Client: The target is a PIN domain nuclease from a Prosthecobacter debontii toxin-antitoxin system.

Target sequence: MNLLLDTQIFIWADQDKGKLSAAVQSAMEDRSNLLFISTASICEMQIKVQLGKLSIRKPLADLIEEYVSRDVLRVVPVYPEHTYALQQLPPLHRDPFDRLIVATALVEHSTILSVDEFVKQYAVPVIG

Starting nanobody, numbered sequentially: QVQLQESGGGLVQAGGSLRLSCAASGSISDILMMGWYRQAPGKQRELVAAINSGGATNYANSVKGRFTISRDNAANTVYLQMNSLKPEDTAVYYCNVLLLSRSRVVRSYWGQGTQVTVSS

Consultant: All structures and binding outcomes here are predicted rather than measured.

Client: Would swapping the starting design for the N58Y variant improve our hit?

Consultant: Yes, a predicted improvement. In CDR2, Asn58 hydrogen-bonds to the backbone of the target's Gln121 and lies against Gln121, Tyr122 and Ala123. Tyrosine gives up that bond, keeps Ala123 and reaches Pro90 and Leu92. Covering those nonpolar loop residues with a ring probably outweighs the lost bond. This becomes the current lead.

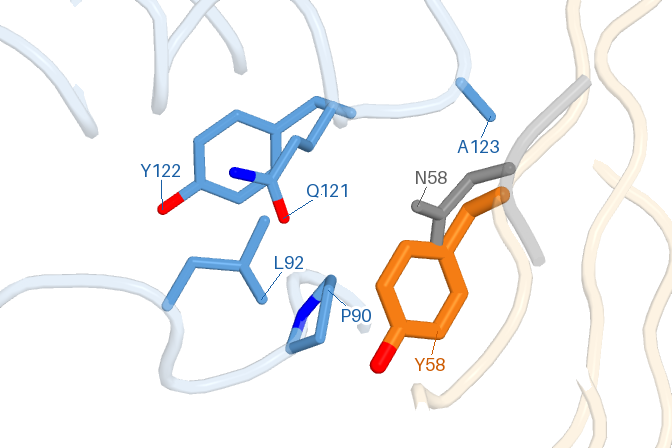
N58Y near the target's Pro90, Leu92 and Gln121 to Ala123, with the old side chain gray, the new one orange and target residues blue. Here and below, any dashes link polar atoms that lie close in one sampled model; the text counts only contacts that most of the models share.

Client: What verdict would you give D30L with L100Y?

Consultant: Strongly unfavourable; predicted binding drops sharply. Asp30 in CDR1 hydrogen-bonds to the target's His109, while Leu100 in CDR3 only grazes Glu81 and Val107. The variant has no reliable docked position. Leucine cannot make that bond, and tyrosine adds bulk, but neither change can be singled out.

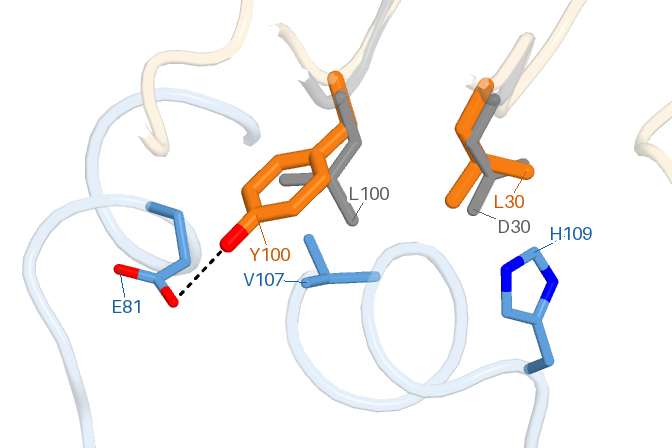
D30L and L100Y with the target's Glu81, Val107 and His109.

Client: Would the M33L variant bind less well than the current lead?

Consultant: No, it is predicted to bind better. Met33 in CDR1 touches the target's Gln88 and Leu106, whereas leucine touches only Leu106. The contacts don't explain the gain, though a less flexible side chain may settle more readily against that hydrophobic helix residue. M33L joins the current lead.

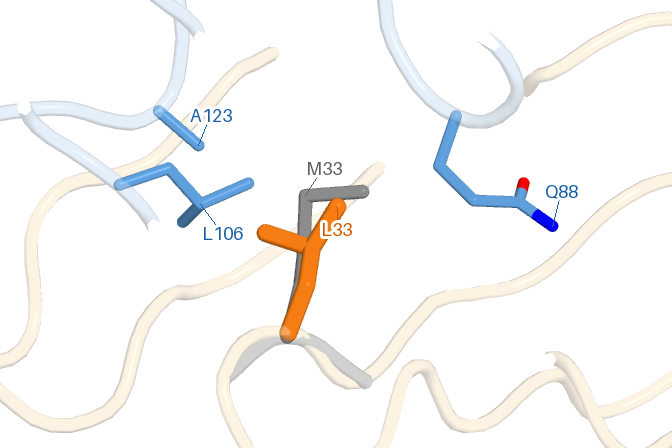
M33L with the target's Gln88, Leu106 and Ala123.

Client: Would you expect D30N to destabilise the complex?

Consultant: Yes, it is likely destabilised. Asparagine keeps the hydrogen bond to the target's His109 and is nearly the same shape as aspartate. The missing negative charge may be the cost, since a carboxylate can be a stronger partner for histidine.

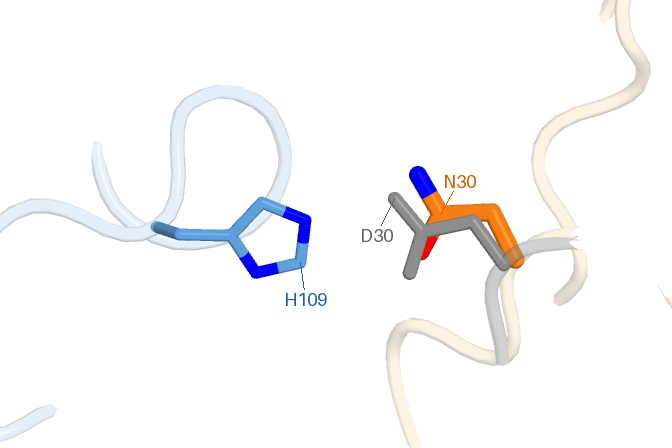
D30N beside the target's His109.

Client: Is the variant with L100A and V106L worse at binding?

Consultant: No, they're predicted to be comparable. In CDR3, Ala100 gives up leucine's faint contacts. The binder's Leu106 keeps valine's packing on the target's Glu81 and Tyr84 and adds Ala85. However, the binder's Tyr37 loses its hydrogen bond to Gln88, and its Leu98 leaves Ala85 and Gln87. Gains and losses may cancel, and neither change is kept.

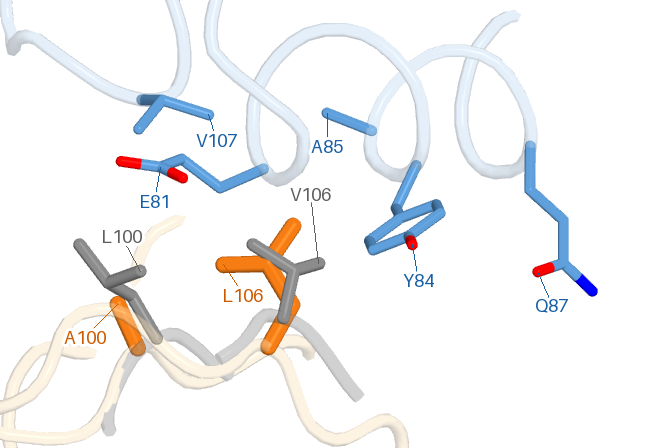
L100A and V106L with the target's Glu81, Tyr84, Ala85, Gln87 and Val107.

Client: Does S108T compromise binding relative to the current lead?

Consultant: No, it matches it in the predictions. Ser108 in CDR3 hydrogen-bonds to the target's Gln88. Threonine, with its extra methyl, instead rests against Gln87 and Gln88, while the binder's Leu98 loses Gln87. This looks like an even trade, so the current lead stands.

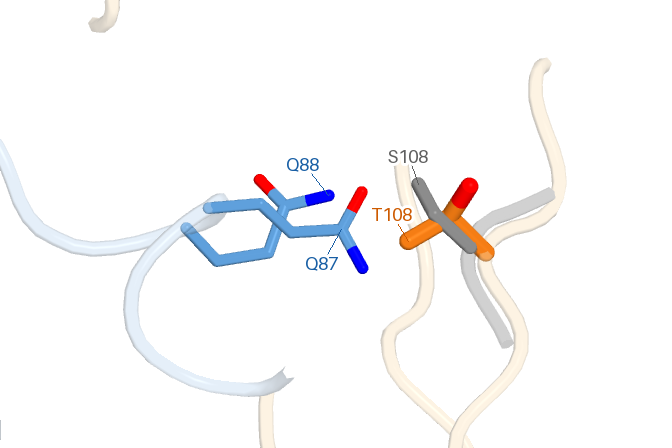
S108T beside the target's Gln87 and Gln88.

Client: Would swapping the current lead for the L32F variant improve our hit?

Consultant: No, a large predicted setback. Leu32 in CDR1 nestles against the target's Leu106 and Val107, and with phenylalanine no dependable binding arrangement emerges. Both are hydrophobic, so the rigid ring's shape is the likelier problem.

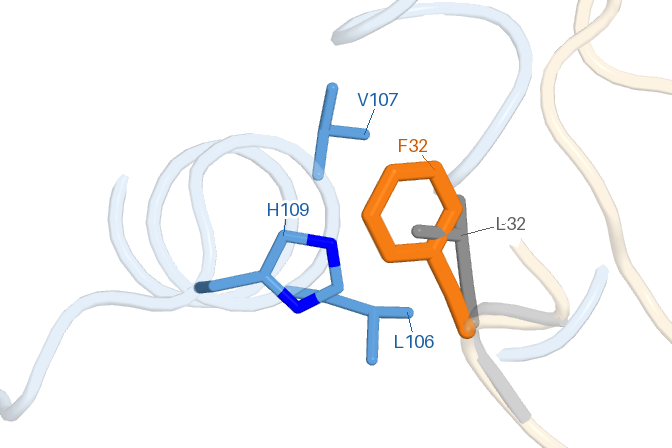
L32F laid onto the earlier design's pose, with the target's Leu106, Val107 and His109.

Client: What verdict would you give L33W?

Consultant: Very unfavourable; computed binding falls steeply. The binder's Leu33 sits against the target's Leu106, but the tryptophan variant cannot be placed with confidence. A space that accepts methionine or leucine is probably too tight for a double ring.

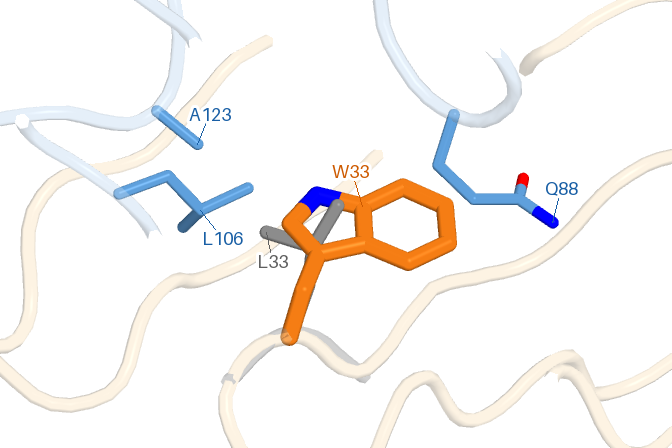
L33W laid onto the earlier design's pose, with the target's Gln88, Leu106 and Ala123.

Client: Would the D30T variant bind less well?

Consultant: Yes, far less well, by prediction. Aspartate's bond to the target's His109 disappears, and threonine finds no lasting contact in its place. Its hydroxyl is uncharged and closer to the backbone, so it may simply fall short.

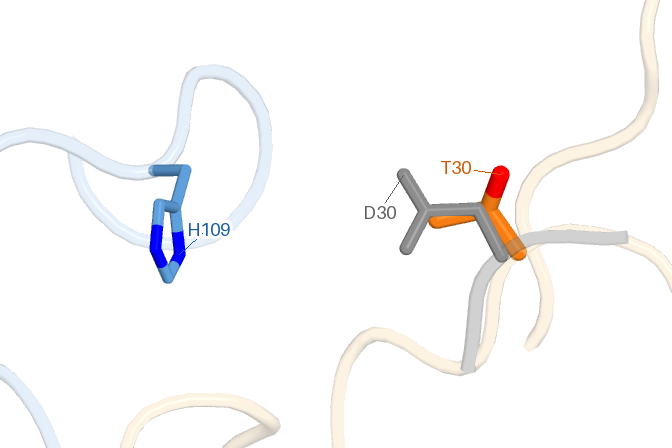
D30T beside the target's His109.

Client: Would you expect D30E to destabilise the complex?

Consultant: Yes, the model suggests so. Glutamate preserves the charge and the bond to the target's His109, though the binder's Leu98 loses touch with Ala85. The extra length may nudge the binder out of place. Together with the asparagine result, this suggests that both charge and reach matter.

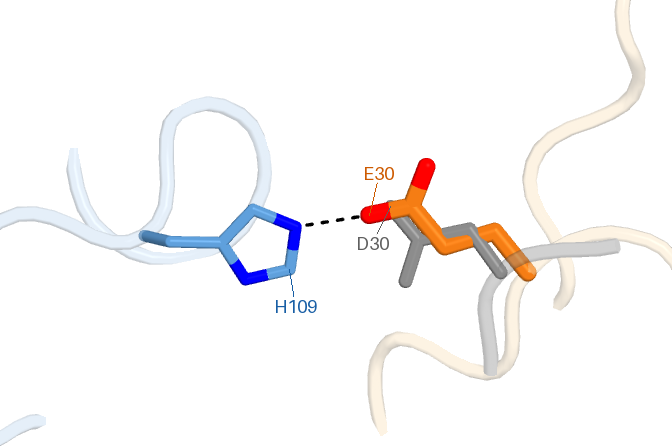
D30E beside the target's His109.

Client: Is the variant with L33I and S108I worse at binding?

Consultant: Yes, it is predicted to be worse. Ile33 still meets the target's Leu106. Ile108 replaces serine's bond to Gln88 with packing on Gln87 and Gln88, and the binder's Leu98 loses Gln87. Threonine makes the same exchange without penalty, so these contacts don't explain the drop. Branching near the backbone at 33 or having no hydroxyl at 108 could each contribute.

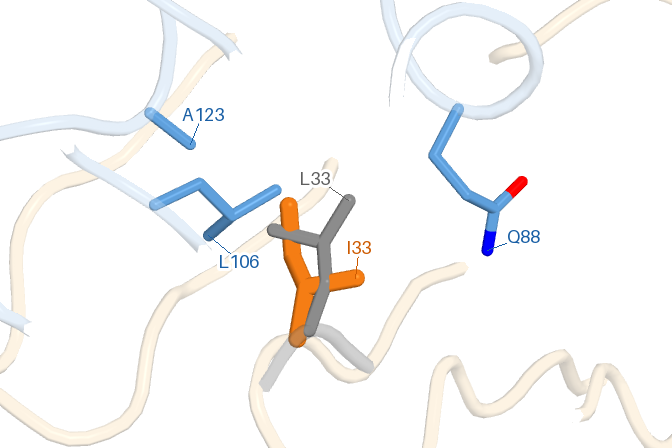
L33I with the target's Gln88, Leu106 and Ala123.

Client: Does Y58K compromise binding?

Consultant: Yes, it compromises predicted binding. Lysine touches the target's Gln121 and Ala123 but abandons tyrosine's contacts with Pro90 and Leu92. The binder's framework Leu47 also loses Pro90, its Ala56 loses Ala123 and its Leu98 loses Ala85, although its Val106 gains a backbone hydrogen bond to Gln87. A slender, charged chain seems a poor cover for this nonpolar patch.

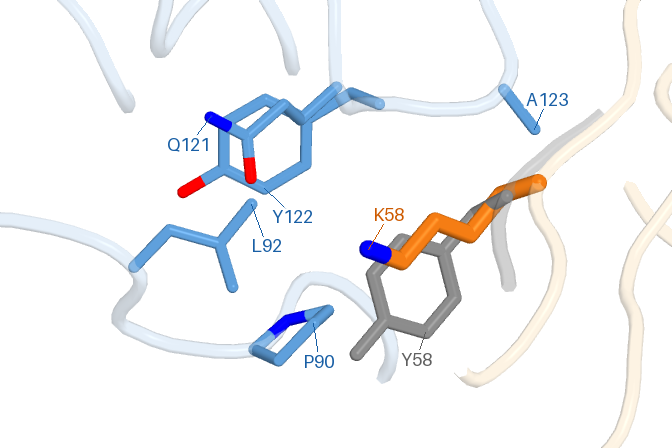
Y58K with the target's Pro90, Leu92 and Gln121 to Ala123.

Client: Would swapping the current lead for the variant with V106I and S108T improve our hit?

Consultant: Yes, an improvement is predicted. Like valine, Ile106 lies on the target's Glu81 and Tyr84. Thr108 hydrogen-bonds to Gln87 where serine bonds to Gln88, and the binder's Leu98 lets go of Ala85 and Gln87. Since S108T alone is neutral, the gain may come from isoleucine fitting more fully against the helix, or from the pairing. Both enter the current lead.

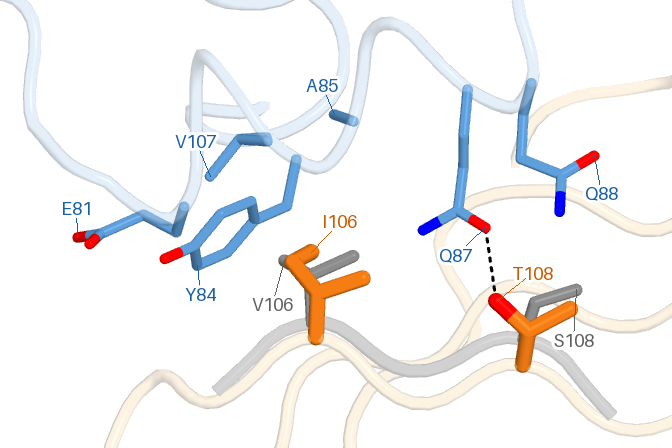
V106I and S108T with the target's Glu81, Tyr84, Ala85, Gln87, Gln88 and Val107.

Client: What verdict would you give L32F with S53T?

Consultant: Highly unfavourable; modelled binding goes far down. Phe32 keeps leucine's contacts with the target's Leu106 and Val107, but in CDR2, Thr53 only brushes His109, to which serine hydrogen-bonds. Some packing appears elsewhere, yet the binder's Asn52, Asn96 and Thr108 lose their bonds to Ala123, Gln88 and Gln87 respectively. L32F is damaging alone, so the ring may be shifting the interface; threonine's share is unclear.

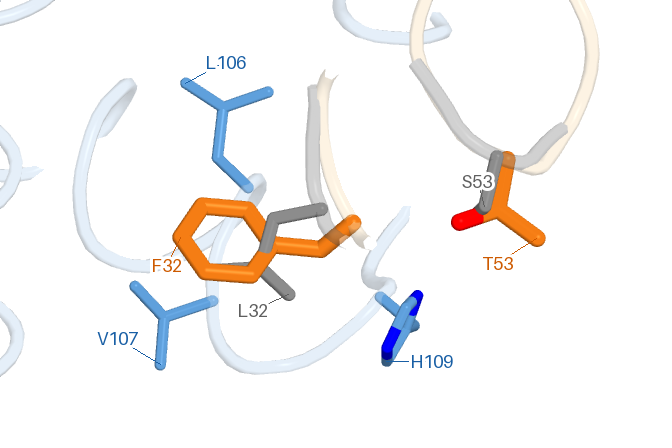
L32F and S53T with the target's Leu106, Val107 and His109.

Client: Would the variant with N52R and L100M bind less well?

Consultant: Yes, it is expected to bind far less well. Asn52 in CDR2 tucks against the target's Ala123 and hydrogen-bonds to its backbone, while the binder's Leu100 is marginal. The variant yields no trustworthy pose. Arginine may be too long for asparagine's place, but neither change is isolated.

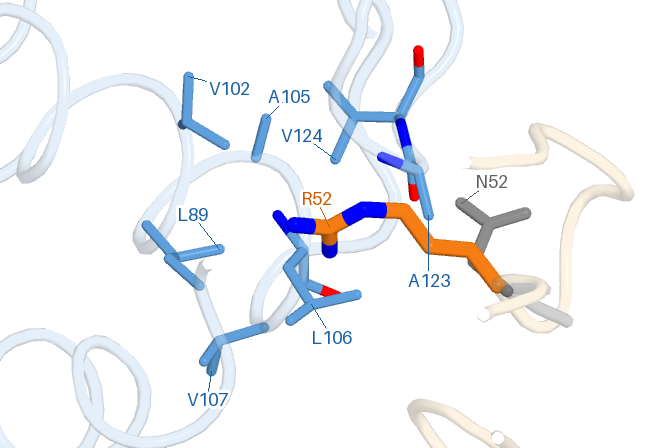
N52R laid onto the earlier design's pose, with target residues including Leu106, Val107, Ala123 and Val124.

Client: Would you expect I106F to destabilise the complex?

Consultant: Yes, it is likely destabilised severely. Phenylalanine keeps isoleucine's contacts with the target's Glu81 and Tyr84 and adds Ala85 and Val107. Yet the binder's Leu33 parts from the target's Leu106, and its Tyr37 and Asn96 both lose their bonds to Gln88. The ring probably props the surfaces apart, so more local contact buys a poorer overall fit.

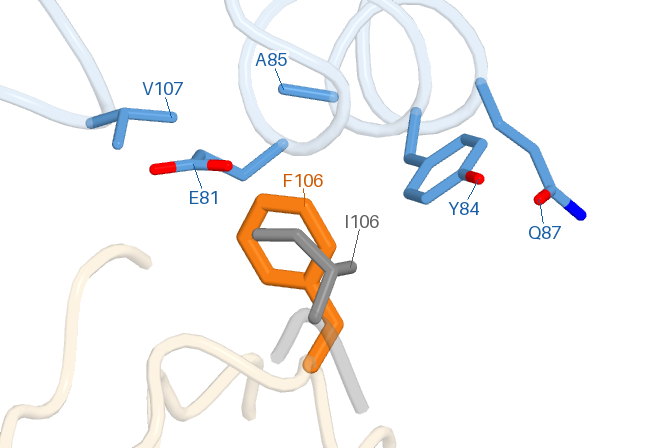
I106F with the target's Glu81, Tyr84, Ala85, Gln87 and Val107.

Client: Which design comes out best overall?

Consultant: The one carrying M33L, N58Y, V106I and S108T. It is predicted to bind far better than the start, with a confidently modelled interface.

Final sequence: QVQLQESGGGLVQAGGSLRLSCAASGSISDILLMGWYRQAPGKQRELVAAINSGGATYYANSVKGRFTISRDNAANTVYLQMNSLKPEDTAVYYCNVLLLSRSRVIRTYWGQGTQVTVSS

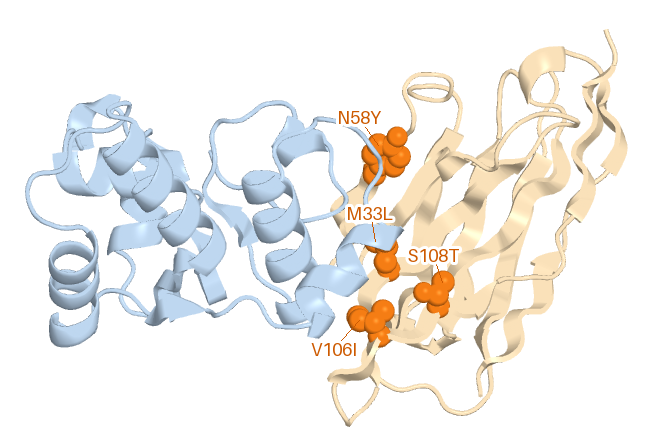
The whole final complex, with the target pale blue, the binder pale orange and side chains differing from the start as orange spheres.

Client: What does this target want from a binder?

Consultant: The predictions favour an aromatic ring at binder position 58, over the target's Pro90 and Leu92. Elsewhere they prefer moderate aliphatic side chains: leucines at 32 and 33 against the target's Leu106, and isoleucine at 106 against Glu81 and Tyr84, paired with threonine at 108 by Gln87.

They also favour keeping the polar contacts: the binder's Asp30 and Ser53 to His109, its Asn52 to the Ala123 backbone, and its Tyr37 and Asn96 to Gln88. The binder's Arg104 forms salt bridges with Glu81 and Glu108, though no variant tests it. Avoid aromatic bulk at binder positions 32, 33 and 106, lysine at 58, and even close substitutes for Asp30.